The target was a bacterial dihydrodipicolinate synthase family protein.

Target sequence: MFTGLSAFPLTPMNEQGIQENAFIRSVEHLAGAGVDSIGVLGSTGSYAYLSCKERARIARLSVENAGGVPVILGIGALRTRDVLANAESAQQAGASGVLLAPVSYQNLTDDEVFDLYATVCHSLSVPLCVYDNPGTTHFTFSDELHGRIAHSAAGAFNQDPTGG

Starting nanobody, numbered sequentially like the target: QVQLQESGGGLVQAGGSLRLSCAASGTSLSIAGAGWYRQAPGKEREFVATILIDGYTDYADSVKGRFTISRDNAKNTVYLQMNSLKPEDTAVYYCAVAPGYFGFAFESDLYWGQGTQVTVSS

All structures and effects described here came from a structural model and remain unverified predictions.

The nanobody variant L52→Y/G103→Q/D109→W/Y111→F was predicted to bind far worse than the starting sequence. In CDR3, D109 and Y111 had hydrogen-bonded to target T44 and N133, and the replacements lacked the carboxylate and hydroxyl suited to those bonds. No reliable complex was obtained, so their loss was only a possible explanation.

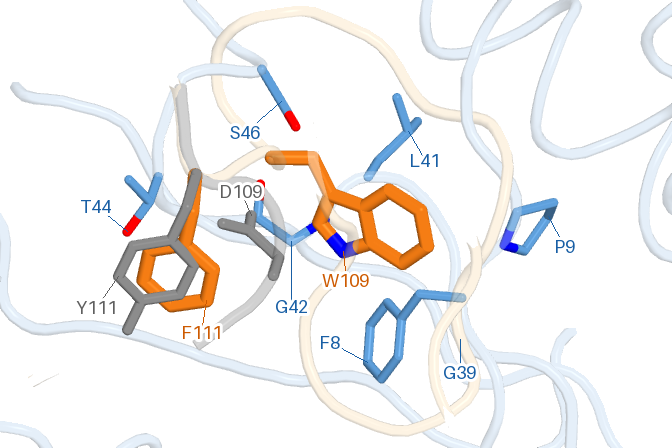
D109→W and Y111→F on the starting pose near target F8, G42 and T44, with old side chains gray, new ones orange and target residues blue. Only one of the repeated predictions is pictured each time, with dashes for its possible hydrogen bonds; the text goes by what most predictions agree on, which may be fewer bonds.

For F104→I/D109→N, the predicted effect was strongly negative. Binder F104 had rested against target F2. Isoleucine removed the aromatic ring, while asparagine kept the shape of D109 without its charge. The model could not place this variant with confidence, leaving the two contributions unresolved.

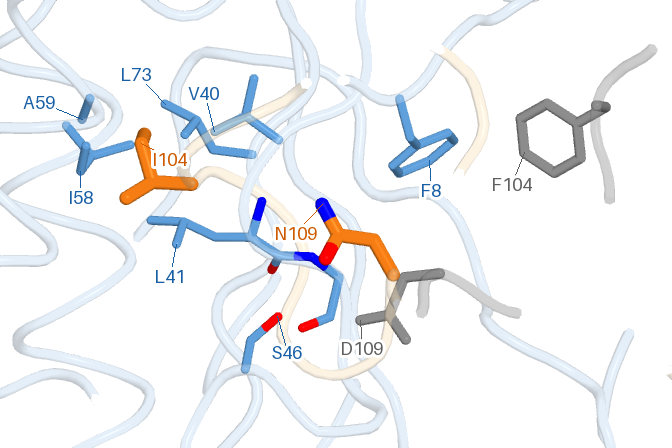
D109→N and F104→I overlaid on the starting pose, with target F8, L41, G42 and L73.

F106→R/D109→W was expected to reduce affinity sharply. Binder F106 had occupied a hydrophobic patch formed by target F8, I72 and L99, where a charged arginine would probably be poorly accommodated. The carboxylate at 109 was also removed, and no dependable binding mode emerged.

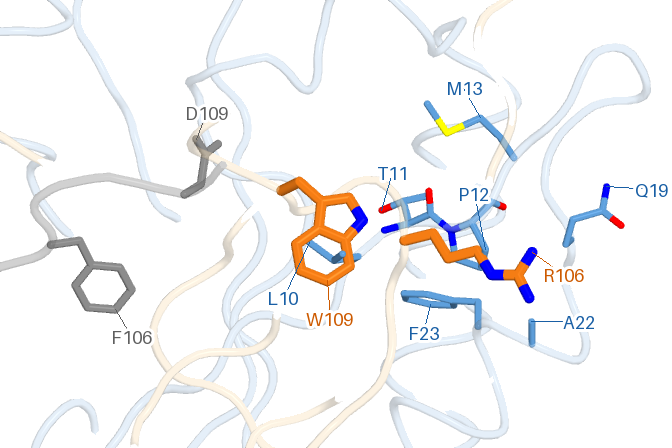
D109→W and F106→R on the starting pose, alongside target L10, P12, M13 and F23.

Predicted binding was reduced by A34→G/P99→F/Y101→F/S108→D, and the pose was uncertain. Binder A34, P99 and S108 had made only marginal contacts, and Y101 had lain against target F8 and bonded to target S6 through its backbone, both possible for phenylalanine. The contacts offered no clear explanation.

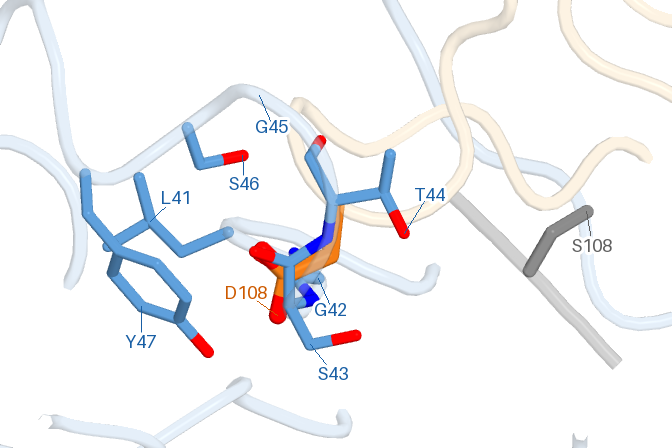
S108→D superimposed on the starting pose beside target residues L41 to Y47.

E107→D/D109→V was predicted to strengthen binding. Binder E107 had only grazed target Y131 and N133, whereas D107 formed a backbone hydrogen bond to N133. V109 gave up the bond to target T44 but packed against target F8, G42, S43 and Y131, suggesting that this site could also accept a small hydrophobic group. Binder F106 lost contact with target I72. Neither mutation was tested alone, and the pair was carried forward as the new parent sequence.

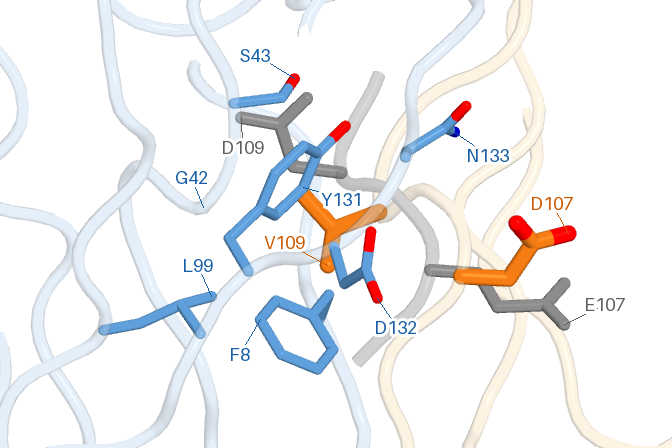
D109→V and E107→D with target F8, G42, S43, Y131 and N133.

G35→A/Y101→N/V109→F/L110→F was predicted to bind much worse than this parent. Binder V109 and L110 had fitted against the target segment from G42 to S46, and two phenylalanines may have crowded it. Asparagine also removed the ring of Y101 from target F8. No trustworthy pose was available to separate these effects.

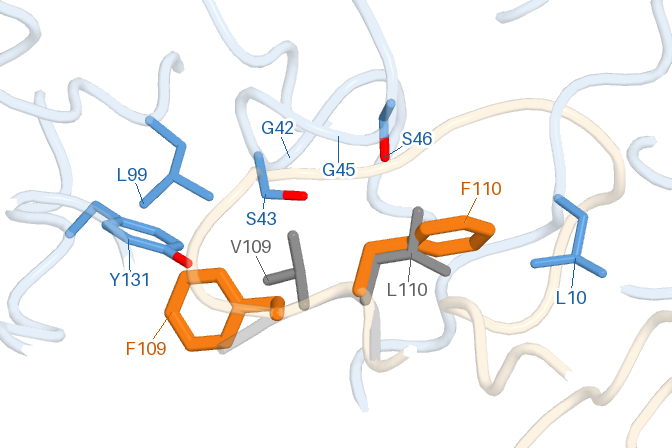
V109→F and L110→F on the parent pose near target G42, S43, G45, S46 and Y131.

D58→W/F104→L had a large negative predicted effect, with no well-defined complex. In CDR2, D58 had formed a salt bridge with target R25, which tryptophan could not replace. Leucine also offered a smaller surface than F104 to target M1 and F2.

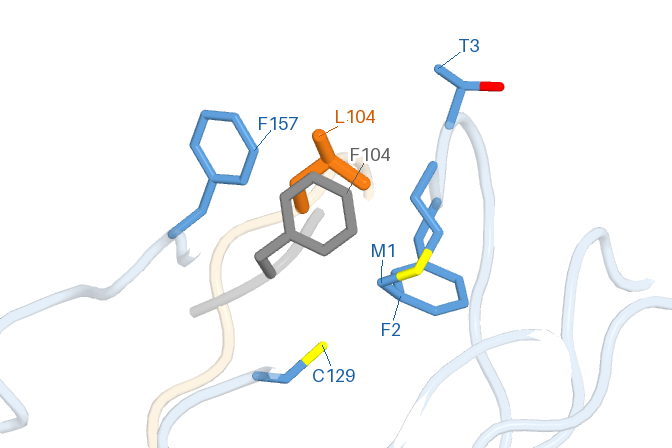
F104→L with target M1, F2, T3, C129 and F157.

G35→L/D54→T/D58→Y/L110→N was expected to weaken binding greatly. It too removed the acidic partner of target R25, and it made binder position 110 polar where leucine had contacted target G45 and S46. Added bulk at binder G35, close to target L10, may have contributed, although the placement was too uncertain to tell.

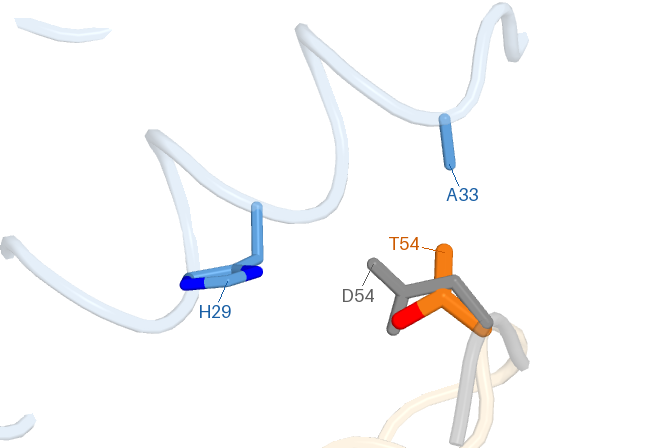
D54→T overlaid on the parent pose next to target H29 and A33.

With T50→Y/V109→D, predicted binding was greatly reduced. Binder T50 in CDR2 had been in slight contact with target L10 and S26, and tyrosine was considerably larger. Aspartate restored the starting residue at 109 in place of the valine that had packed against target F8 and Y131. No convincing pose was found, and the cause was unclear.

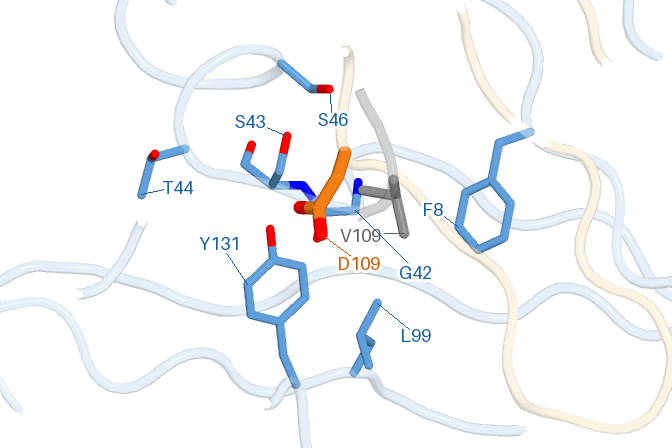
V109→D on the parent pose, surrounded by target F8, S43, T44 and Y131.

The CDR3 variant A96→L/P99→S/G100→H/Y101→I was predicted to bind far more weakly. Binder A96 had contacted target L10, and residues 99 to 101 had run along the target strand containing L5 and S6. Replacing both a proline and a glycine may have altered the loop shape supporting the backbone bond from Y101 to target S6, but the modelled complex was unreliable.

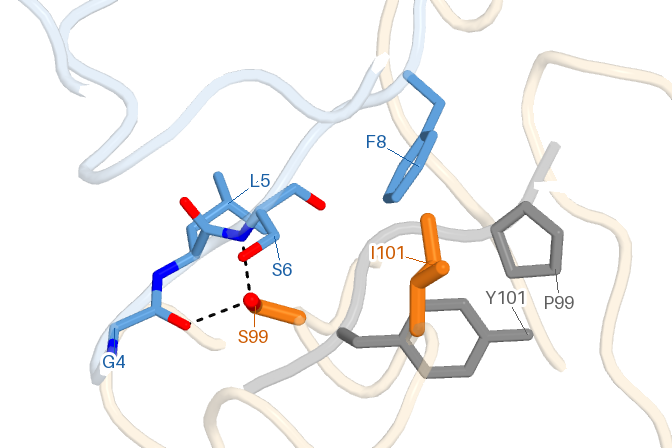
Y101→I and P99→S beside target G4, L5, S6 and F8.

L52→Y/F104→W was expected to reduce affinity substantially. Binder L52 had sat against the target helix at S26 and L30, and F104 against the target N-terminus. Both mutations enlarged side chains that were already in contact, so crowding was plausible, though no credible pose confirmed it.

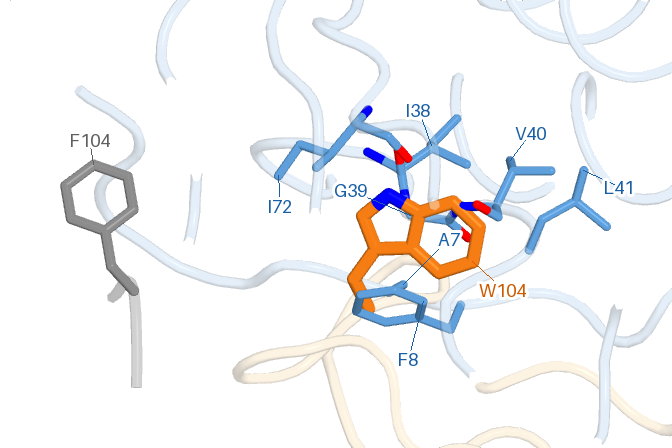
F104→W superimposed on the parent pose near target A7, F8, V40 and I72.

The predicted effect of L52→N/Y56→F/Y101→F/F106→I was strongly negative, and the binding mode was undefined. Asparagine put a polar group where leucine had met target L30, and phenylalanine lacked the hydroxyl with which Y56 probably bonded to target R25. Isoleucine would also cover less of target F8, L99 and C129 than F106 had.

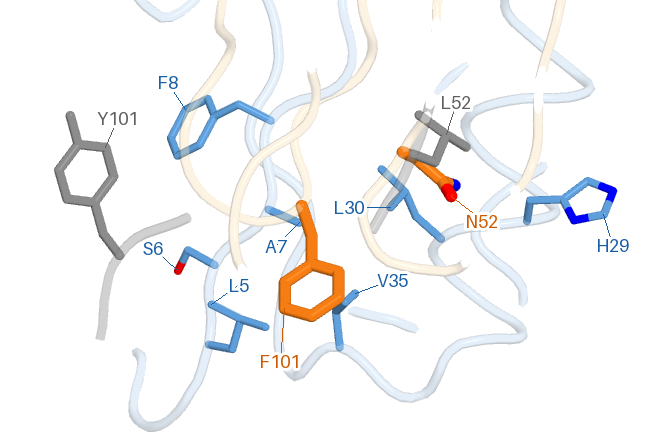
Y101→F and L52→N on the parent pose, with target S6, F8, H29 and L30.

A34→F/D54→N/S108→R/L110→I was predicted to weaken binding severely. In the parent sequence, S108 had hydrogen-bonded to target Y131 and N133, an arrangement that a long arginine might not reproduce. Phenylalanine also added bulk to CDR1 near target L10. With the nanobody's position in doubt, no single mutation could be blamed.

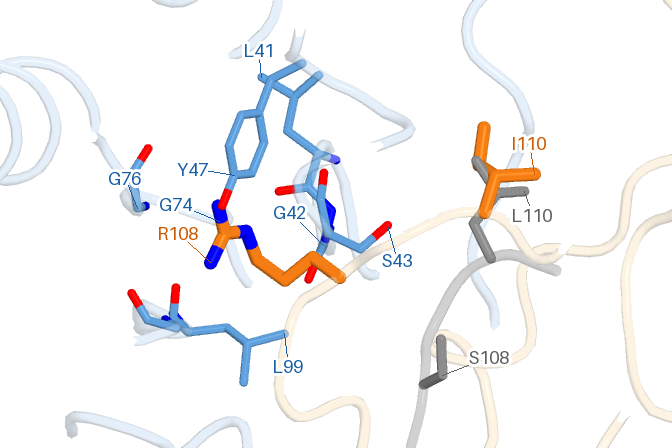
S108→R and L110→I overlaid on the parent pose near target L41, G42, S43 and Y47.

P99→L/V109→D was predicted to bind much worse and gave no secure pose. Binder P99 had only brushed target S6 and F8, but its ring may have constrained CDR3. Aspartate again replaced the valine contacts at 109, and the two effects could not be distinguished.

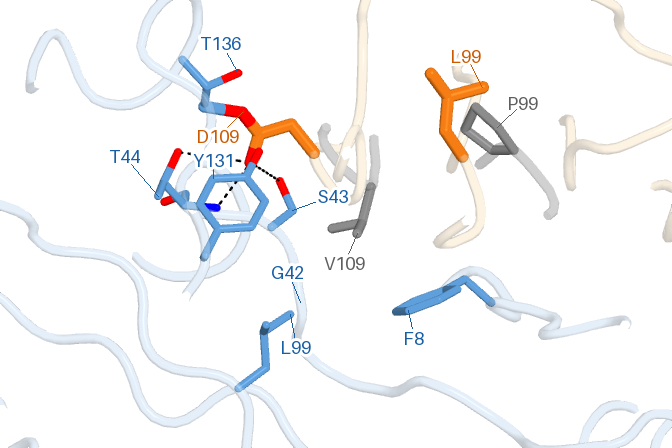
V109→D and P99→L with target F8, S43, T44, Y131 and T136.

G33→A/T50→Y/A98→V/V109→D was expected to enhance affinity. Binder Y50 reached well beyond the threonine, packing against target P12, A22 and S26 and hydrogen-bonding to the backbone of the last two. D109 exchanged the hydrophobic contacts of valine for hydrogen bonds to target S43, T44, Y131 and T136, whose hydroxyls suit a carboxylate. V98 kept the alanine's contact with target F8 and added L10, and binder A33 lightly touched target F8 to L10, where glycine had made no steady contact. Binder F106 regained target I72, while A96 largely withdrew from target L10.

Because T50→Y/V109→D alone had been strongly unfavorable in the predictions, the difference lay in G33→A, A98→V or both, perhaps through better seating against target F8 and L10. This variant became the parent sequence.

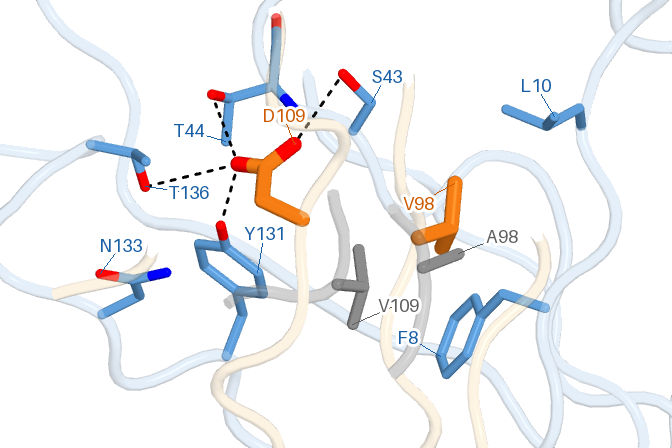
V109→D and A98→V with target F8, L10, S43, T44, Y131 and T136.

Predicted binding was sharply reduced by A33→G/I53→P/Y101→F/D107→E. Two mutations reversed earlier changes, at binder A33 near target L10 and at D107, which had bonded to target N133. Proline replaced the isoleucine resting on target L30 and may have distorted CDR2. The resulting complex was too uncertain to interpret.

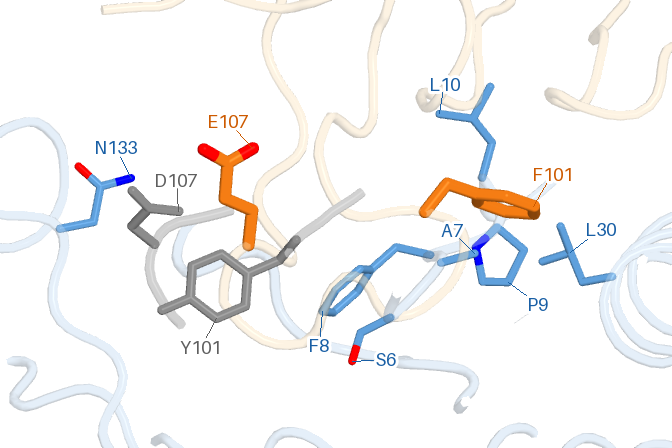
Y101→F and D107→E on the parent pose near target S6, F8 and N133.

A96→F/G103→E/F106→L/D109→E was predicted to bind far worse, in a shifted pose. Binder F96 packed against target L10, but L106 only skimmed target F8 and T162, whereas F106 had engaged target S6, F8, I72, L99 and C129. E109 kept none of the aspartate's hydrogen bonds, suggesting that charge alone was insufficient. Binder Y50 also lost target P12 and A22, and new contacts from Y50 and D107 evidently did not compensate.

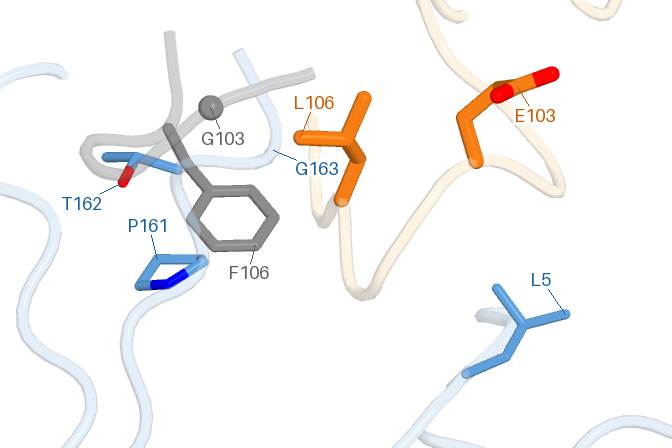
F106→L and G103→E with target L5 and P161 to G163, with the parent laid onto the variant's pose.

Y50→R/L52→Y/G103→L/F106→S was expected to cause a large loss of affinity. Serine removed the ring of F106 from its hydrophobic patch, and arginine replaced the tyrosine fitted against target P12, A22 and S26, bringing a positive charge toward target R25. Either could have contributed, but the model did not settle on a pose.

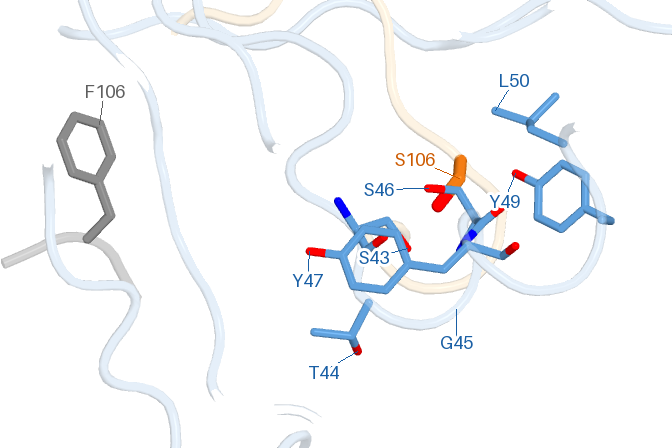
F106→S superimposed on the parent pose near target S43 to Y47, Y49 and L50.

The best design overall differed from the start by G33→A/T50→Y/A98→V/E107→D, with aspartate restored at 109. It was predicted to bind far better than the starting nanobody, with moderate confidence in the modelled interface.

Final sequence: QVQLQESGGGLVQAGGSLRLSCAASGTSLSIAAAGWYRQAPGKEREFVAYILIDGYTDYADSVKGRFTISRDNAKNTVYLQMNSLKPEDTAVYYCAVVPGYFGFAFDSDLYWGQGTQVTVSS

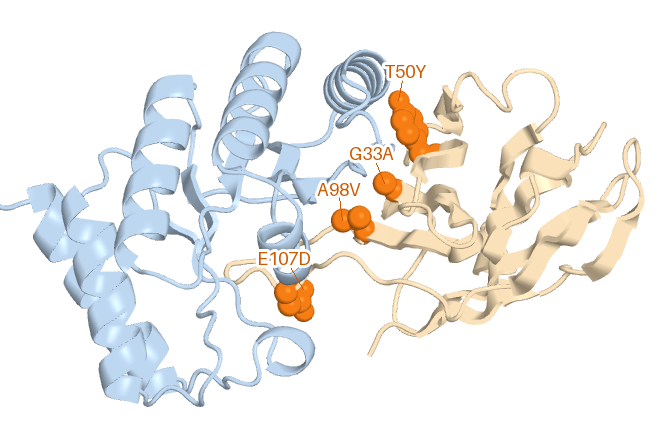
The final complex, with the target pale blue, the nanobody pale orange and side chains that differ from the start as orange spheres.

The predictions favored hydrophobic coverage of target F8, L10, I72 and L99, supplied by phenylalanine at binder position 106 and valine at 98, with a small alanine nearby at 33. The hydroxyl-rich site around target S43, T44, Y131 and T136 suited a compact residue at 109: valine in one background and aspartate in the best. Along the target helix from A22 to A33, the favored binder residues were tyrosine at 50 (accompanied by A33 and V98), aliphatic L52 and I53 against target L30, and Y56 and acidic D58 facing target R25. Backbone bonds from binder Y101 and D107 to target S6 and N133 anchored CDR3, and framework Y37 and F47 held target L10 to M13.

The predictions disfavored variants that replaced binder L52, D58, P99, Y101, F104 or F106, or placed an aromatic residue at 109. All such variants carried several mutations, so these cautions applied to combinations and were less certain for any single position.